Side-chain changes in a minibinder against chromophore lyase CpcT/CpeT

The binder covers a mixed surface on chromophore lyase CpcT/CpeT from Sphingomonadaceae: a group of strands, the loops beside them and neighbouring helical segments. The binder has 91 residues, arranged as three helices and a C-terminal tail. Every structure and effect reported here is computed, and none is measured.

Target sequence: MSRDIWVLAALICSQLAIGCAPTADIVAITDGQNPQSSDNQAERLAAMMAGRFAEQGDKAIFDFRSRLSSMGEGQWLYYQRDHGKREAGDTRKAYRQRVLQLVNRPDGGVAQITWSLQEPEGYAVAPNNPALLASLSRDALVPTLEPGCEQIWVLEGVTWRGRVDPVKCTIFSKRRNQRIAIGSETRLTKSALQEAERGFDLDGKQLWGTAPGAFSTMQRVKVE

Starting binder sequence: MEELKQAILEFLKESILAFYEIYSALVLLVIIAMQMPGDPEAQELRKKALELKHFYSDLADEFFDIYVEIAGDDDPFAKEIYLRYYRNDDY

The predicted pose of the binder on its target:
């Protein structure tokens, strides 16, 4: 590998870090406008989802969600989860990268449909360079999950509650070479996201995720 | 015997780190090429870099699986790799 590639890589990382304007997250966090002006619950949820969330402690989770304007109609977000804070220029794998599509339901809830990226690698720097997300388009997406795995959101007071029912959601786990059930419970407010995400074998034994009865809590943070 | 085991673990550790460094460098090439959409040579480089990063990522993962079989999940290096490089595609 030539030294010219490393020099270019260093310059690009510096330019990506310096030239990135992370104001989109600030707008999503600081806009105190009354949301009652819209009947579009998917739009309302997308606005609250957008931002950065950080867990305290060892093995801290860092979530980044950014609304996408390049996808055409509908409510779309880029979603990235990192274990450990991602520093500028760090191209390591993300724990998870997805595109979320939020769809209004007739009952007033919102369905979250989750998509994978064909080429996720270049977007792993997005938490520190969100301008790269402007290049995302629908043709970069592939389905991630099978029918029954949509996350269903309902607004209860000031809290959005999202669920995936493990009775309905089964997928093939490539890592485990077996079918598994996925369950989740999520609570989202202006200040925090609480999540219990779990994978089970088909006999109900938990294979990964949050301990039974426990939640991870991530506080909304501002861009530095 | 213990000396041999530690030598094998150090070889695996150094190899895993080298493969992830190559992965990171290849992803940097992808990012550079993404900013040059009208340059056919850049897009060909992007395509090749994506193929090579897949190879090195898989190789790092295979070596890491061997490392964990020998050292266990609670090993400090294993924990660092889980923290920094593990990807969960199940959900």

At the start, binder helices 1 and 2 lie against target Thr91, Lys93 and the stretch from Glu119 to Val125. Helix 3 meets target Lys59, His83 and Arg92, and the tail runs along the strand carrying target Tyr95. All changes are in the binder, and each mutant is built from and compared with the incumbent, the best design so far.

According to the prediction, glutamate in place of Arg87 makes the binder much worse at holding the target. This tail arginine hydrogen-bonds to target Gln97 and the Ala94 backbone and rests against Pro120. Glutamate trades these contacts for a salt bridge with target Arg98, while binder Ser24 and Ser57 lose their hydrogen bonds. Arginine's reach and donor groups appear to outweigh the cost of a like charge nearby.

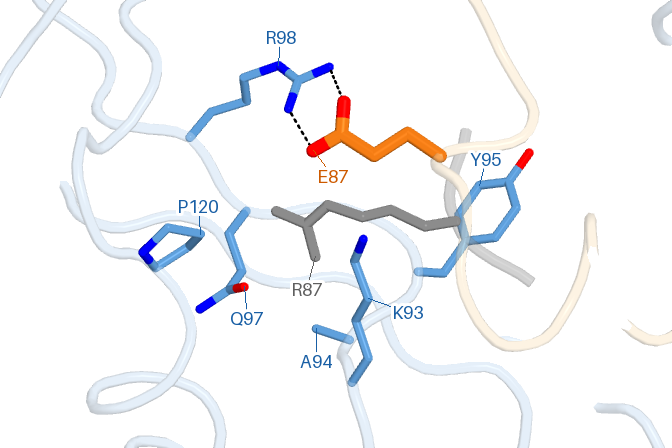
Glutamate (orange) in place of Arg87 (gray), with target residues including Ala94, Gln97, Arg98 and Pro120 in blue. Each close-up shows one of several predicted models, with close polar atoms joined by dashes; the text counts only contacts that most of the models share.

With glutamate in place of Asp89, predicted binding is essentially unaffected. The tail aspartate only grazes target Arg98, and glutamate finds no lasting partner, so a longer acid seems to add little. Asp89 stays.

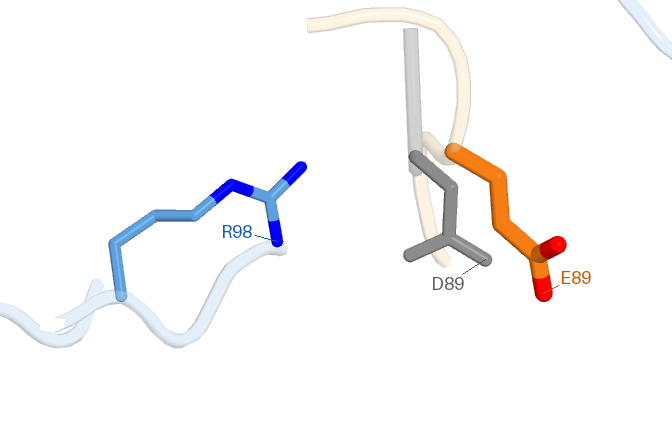
Glutamate in place of Asp89, with target Arg98.

The mutant with methionine in place of Ile31 and phenylalanine in place of Met34 is predicted to bind far worse than the incumbent. Both original helix 1 residues lie against target Gly122, and neither replacement does, although they still reach target Val125 and Tyr123, respectively. A close fit over the backbone that glycine leaves exposed may matter, but the two effects cannot be separated.

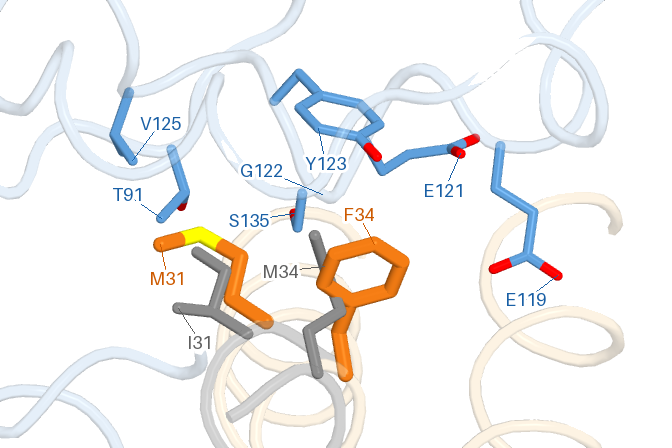
Methionine in place of Ile31 and phenylalanine in place of Met34, with target Thr91, Gly122, Tyr123 and Val125.

Against the incumbent, the mutant with tryptophan in place of Arg84 ranks about equally for predicted binding. The arginine, late in helix 3, forms a salt bridge with target Asp90 but sits near the positive charge of target Arg92. Tryptophan instead lies against target Gly84, Arg86 and Arg92 and makes a backbone hydrogen bond with Lys93. Gains and losses apparently cancel, and the change is not kept.

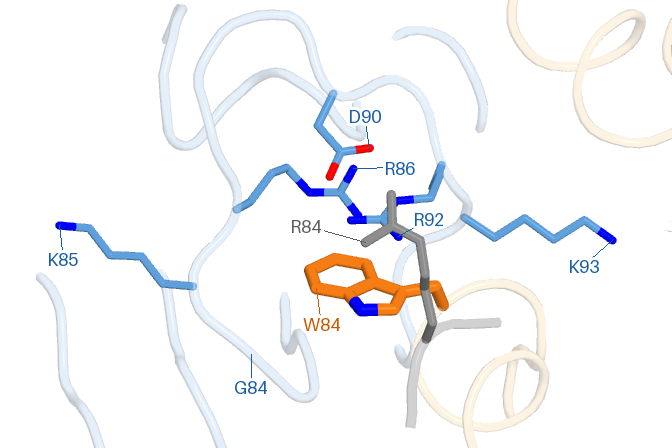
Tryptophan in place of Arg84, with target Gly84, Arg86, Asp90, Arg92 and Lys93.

Valine in place of Ala25 together with alanine in place of Leu83 is expected to make the binder worse at holding the target. Position 25 in helix 1 makes no steady contact in either form. Leu83 in helix 3 rests on target Lys59 and His83, whereas alanine only brushes His83 and Arg92. Lost packing is the likelier cause, though valine could affect the binder's own fold.

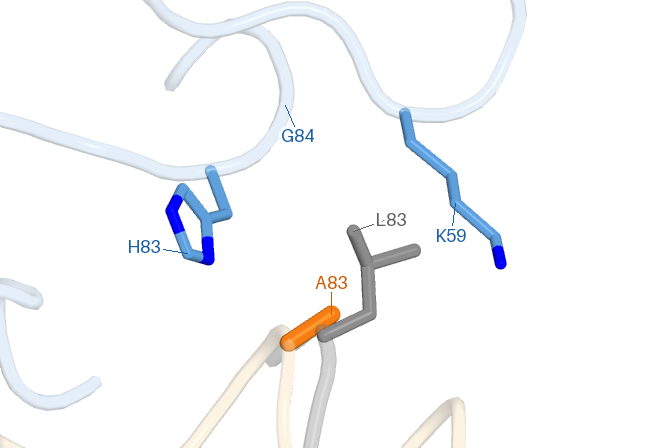
Alanine in place of Leu83, with target Lys59, His83 and Gly84.

For arginine in place of both Tyr23 and Met34, the computed result is much poorer binding. In the incumbent, these helix 1 residues cover target Lys93 and Glu121, and Gly122 and Tyr123, respectively. The mutant cannot be placed reliably on the target, so its contacts are unknown. Two new charges plausibly disrupt a face that depends on packing.

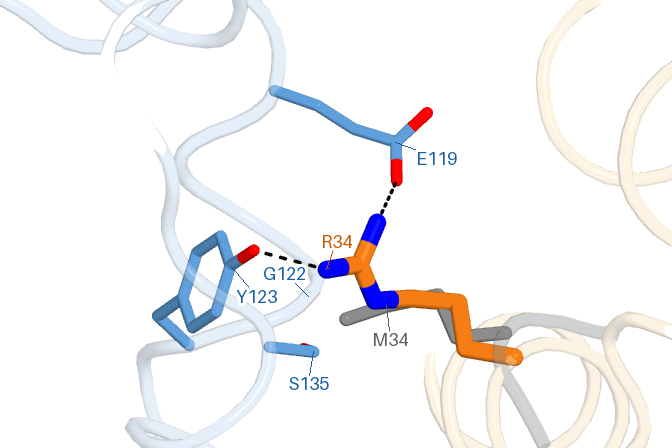
Arginine in place of Met34, with target Glu119, Gly122 and Tyr123.

According to the prediction, the mutant with serine in place of Val27 and asparagine in place of Leu83 binds far worse than the incumbent. Val27 in helix 1 normally sits against target Thr91 and Glu121, and Leu83 against target Lys59 and His83. No dependable bound arrangement emerges, perhaps because two separate nonpolar contact points turn polar at once.

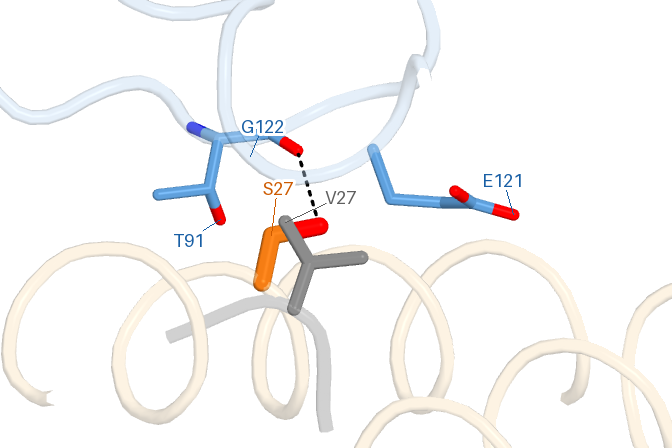
Serine in place of Val27, with target Thr91, Glu121 and Gly122.

Compared with the incumbent, the mutant with glutamine in place of Tyr86 ranks higher for predicted binding. The tail tyrosine lies against target Tyr95 and Arg175 and hydrogen-bonds to the latter, while glutamine merely skims Tyr95. Elsewhere, binder Asp89 gains a salt bridge with target Arg98, and binder Ser24 settles against target Thr91. Removing the ring may let other residues seat better. This mutant becomes the incumbent.

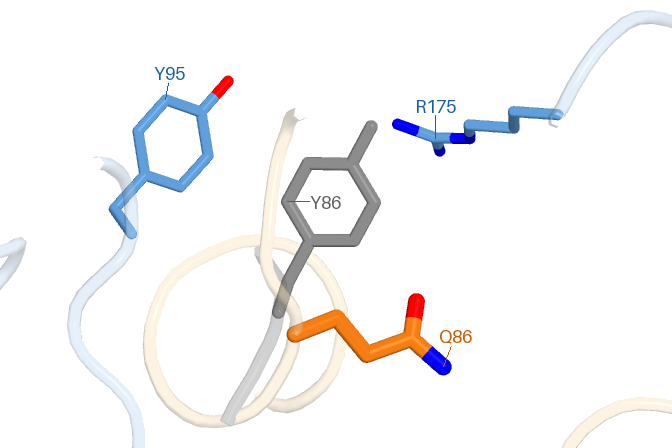
Glutamine in place of Tyr86, with target Tyr95 and Arg175.

Glutamate in place of Tyr23 with leucine in place of Val27 is predicted to make the binder much worse at holding the target. Glutamate replaces the ring's packing against target Lys93 with a salt bridge. Leucine keeps valine's partners, but binder Ser24 loses its packing against target Thr91. An ion pair, which must compete with water, may be a poor substitute for the ring, and leucine's bulk may also contribute.

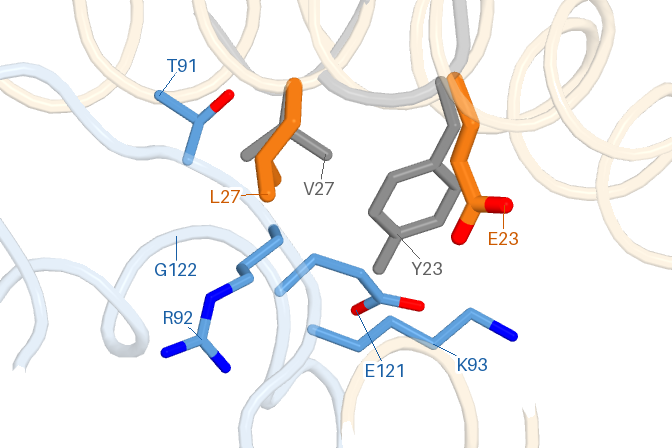
Glutamate in place of Tyr23 and leucine in place of Val27, with target Thr91, Lys93 and Glu121.

With glycine in place of both Ala33 and Asn88, the predicted outcome is improved binding. Position 33 in helix 1 has no steady target contact before or after. In the tail, Gly88 gives up asparagine's side-chain contacts with target Tyr95 but keeps the hydrogen bond between their backbones. Binder Leu28 gains packing against target Thr91, and binder Arg84 a hydrogen bond to the target His83 backbone, although the binder's Asp89 salt bridge disappears. A more flexible tail may fit the strand better, but neither change is tested alone. Both are carried forward.

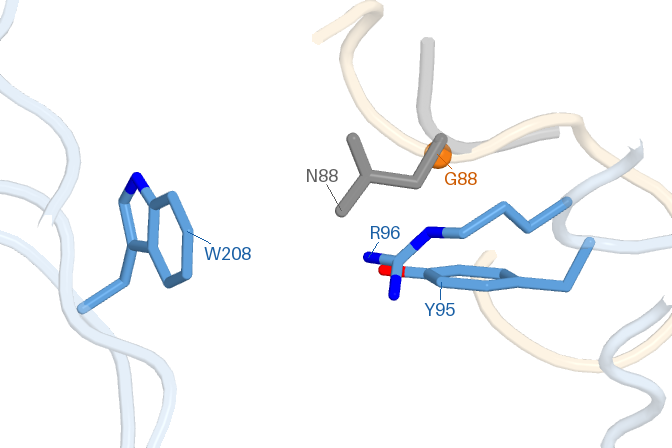
Glycine in place of Asn88, with target Tyr95, Arg96 and Trp208.

The mutant with tyrosine in place of both Ile31 and Gln86 is modelled as binding far worse than the incumbent. Tyr31 keeps target Val125, reaches Leu132 and hydrogen-bonds to Asn129, but leaves Gly122. Tyr86, like glutamine, hardly meets target Tyr95. Both the lost Gly122 contact and the reversal of an earlier favorable change could be responsible.

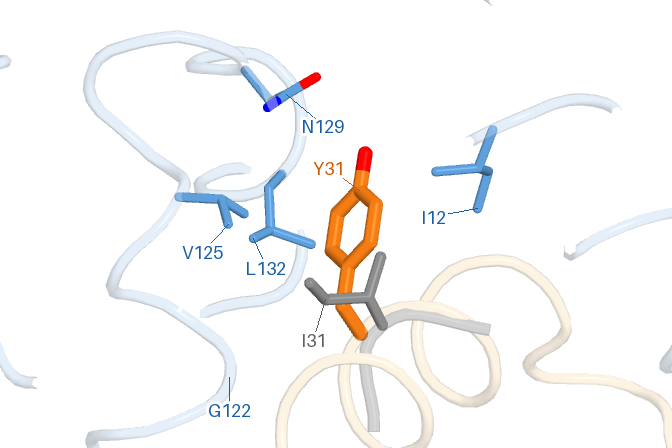
Tyrosine in place of Ile31, with target Gly122, Val125, Asn129 and Leu132, and the old binder laid onto the new pose.

Set against the incumbent, the mutant with phenylalanine in place of both Met34 and Gln86 ranks far lower for predicted binding. Phe34 keeps target Gly122 and Tyr123 and exchanges Leu132 for Glu119, while Phe86 meets target Arg175. Binder Ser24 and Leu28 both lose their packing against target Thr91, suggesting that one or both rings disturb the seating of helix 1.

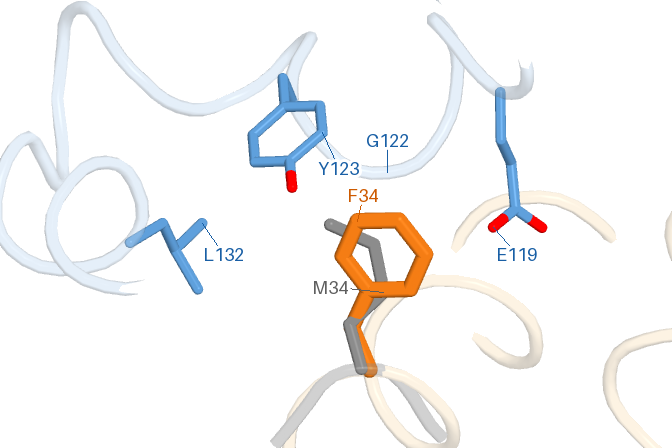
Phenylalanine in place of Met34, with target Glu119, Gly122, Tyr123 and Leu132.

According to the prediction, isoleucine in place of Val27 with asparagine in place of Arg84 leaves the binder about as good at holding the target. Isoleucine, branched like valine, still rests on target Thr91 and Glu121. Asparagine keeps the backbone hydrogen bond to target Arg92 and removes the like charge, but loses the bond to target His83. Binder Tyr82 gains contact with target Arg175. These exchanges seem to balance, and neither change is kept.

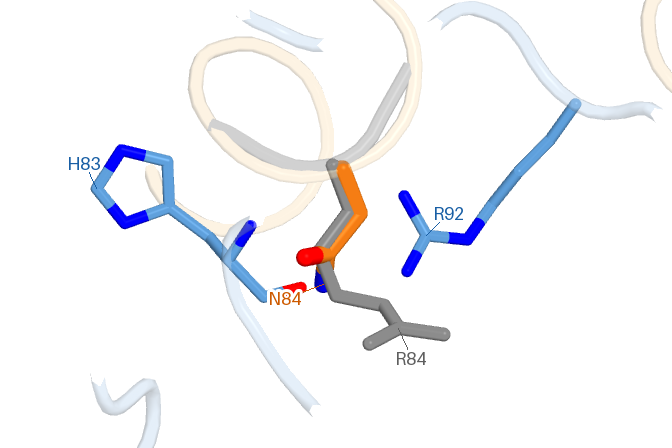
Asparagine in place of Arg84, with target His83 and Arg92, and the old binder laid onto the new pose.

For leucine in place of Tyr23 and tyrosine in place of Arg87, the prediction is much poorer binding. Leucine loses the contact with target Lys93, and Tyr87 leaves target Gln97 and Pro120 for His83 and Tyr95. The binder shifts, forming new backbone hydrogen bonds along its tail while its Ser24 and Ser57 lose theirs. One or both original residues probably help set its position.

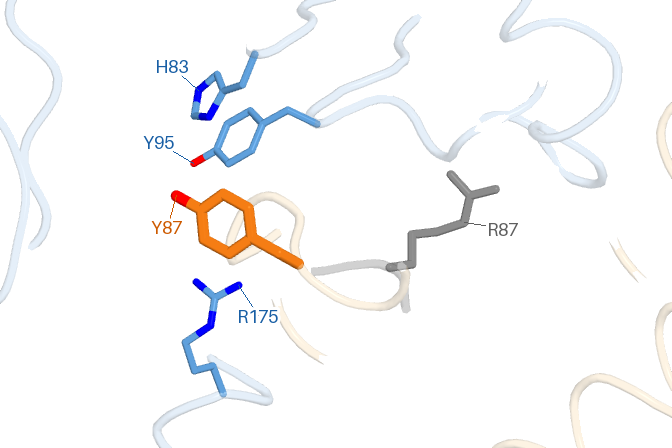
Tyrosine in place of Arg87, with target His83, Tyr95 and Arg175, and the old binder laid onto the new pose.

The mutant with lysine in place of Val27 and glutamine in place of Asp89 is expected to bind far worse than the incumbent. Its placement is too uncertain for contacts to be read. Since Asp89 only grazes target Ser173 and Arg175 in the incumbent, the likelier cause is a long, charged side chain where valine fits against target Thr91 and Glu121.

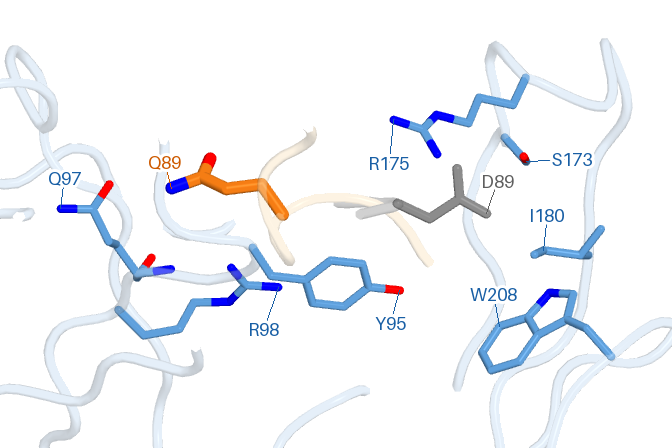
Glutamine in place of Asp89, laid onto the earlier design's pose, with target Arg98, Ser173 and Arg175.

Relative to the incumbent, the mutant with serine in place of Lys53 and phenylalanine in place of Arg84 ranks higher for predicted binding. In helix 2, serine gives up lysine's packing and salt bridge with target Glu121, which gains a hydrogen bond from binder His54. Phe84 lies against target Lys59 and His83, replacing arginine's hydrogen bonds and removing its charge from beside target Arg92. Binder Tyr82 also meets target Arg175. Since tryptophan and asparagine removed the same charge without a gain, this particular ring fit may matter, but serine could equally contribute. Both changes are carried forward.

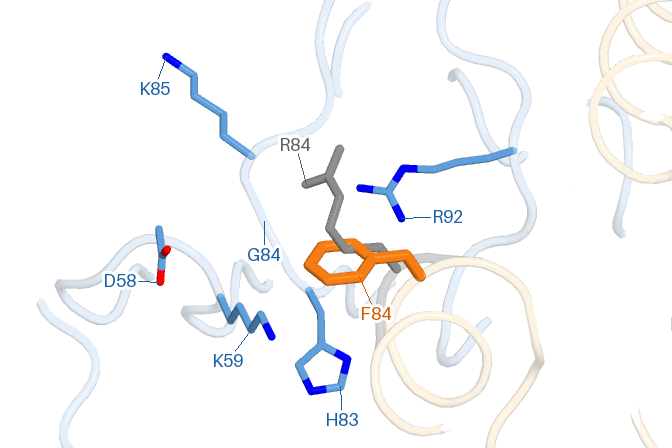
Phenylalanine in place of Arg84, with target Lys59, His83 and Arg92.

Methionine in place of Arg46 is predicted to make the binder neither appreciably better nor worse at holding the target. The helix 2 arginine forms a salt bridge with target Glu119, whereas methionine has no steady partner. That ion pair apparently contributes little, and the incumbent stands.

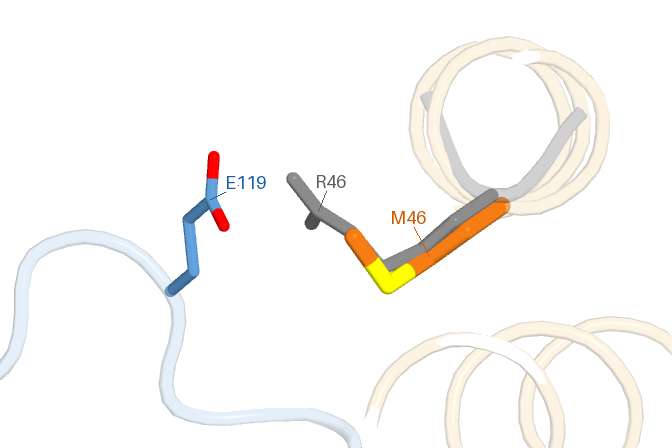
Methionine in place of Arg46, with target Glu119.

The best design overall carries glycine in place of Ala33, serine in place of Lys53, phenylalanine in place of Arg84, glutamine in place of Tyr86 and glycine in place of Asn88. It ranks far above the start for predicted binding, and its interface is modelled with confidence.

Final binder sequence: MEELKQAILEFLKESILAFYEIYSALVLLVIIGMQMPGDPEAQELRKKALELSHFYSDLADEFFDIYVEIAGDDDPFAKEIYLFYQRGDDY

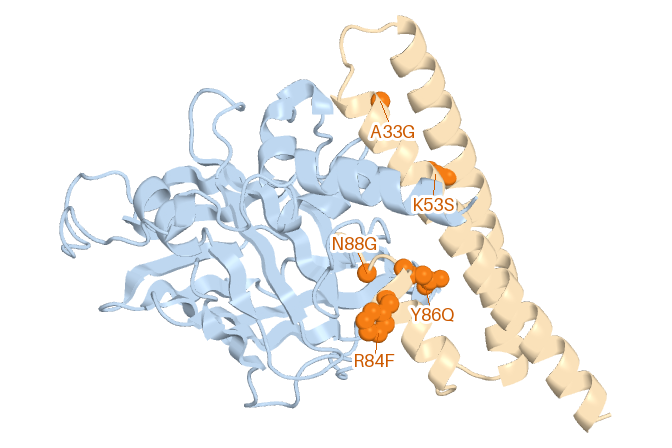
The final complex, with the target in pale blue, the binder in pale orange and the side chains that differ from the start as orange spheres.

The predictions favor a binder with an uncharged, closely fitted face on helix 1. That means a tyrosine ring at position 23 against target Lys93, valine or isoleucine at 27 against target Thr91 and Glu121, and Ile31 and Met34 over target Gly122 and its neighbours. On helix 3 they favor the nonpolar pair Leu83 and Phe84 around target His83 and Lys59. These preferences rest largely on paired changes, so individual contributions remain uncertain.

In the tail, single changes support arginine at 87, reaching target Ala94, Gln97 and Pro120, and glutamine over tyrosine at 86. Glycine suffices at 88 for the backbone bond to target Tyr95. Binder Tyr91, never varied, lies against target Ile171, Ile182 and Glu197. The salt bridges from binder positions 46 and 53 appear dispensable. The predictions argue against adding charge to the helix 1 face, placing aromatic rings at 31 or 34, shrinking Leu83 or making it polar, and giving up the contacts of Arg87 for a simple charge match.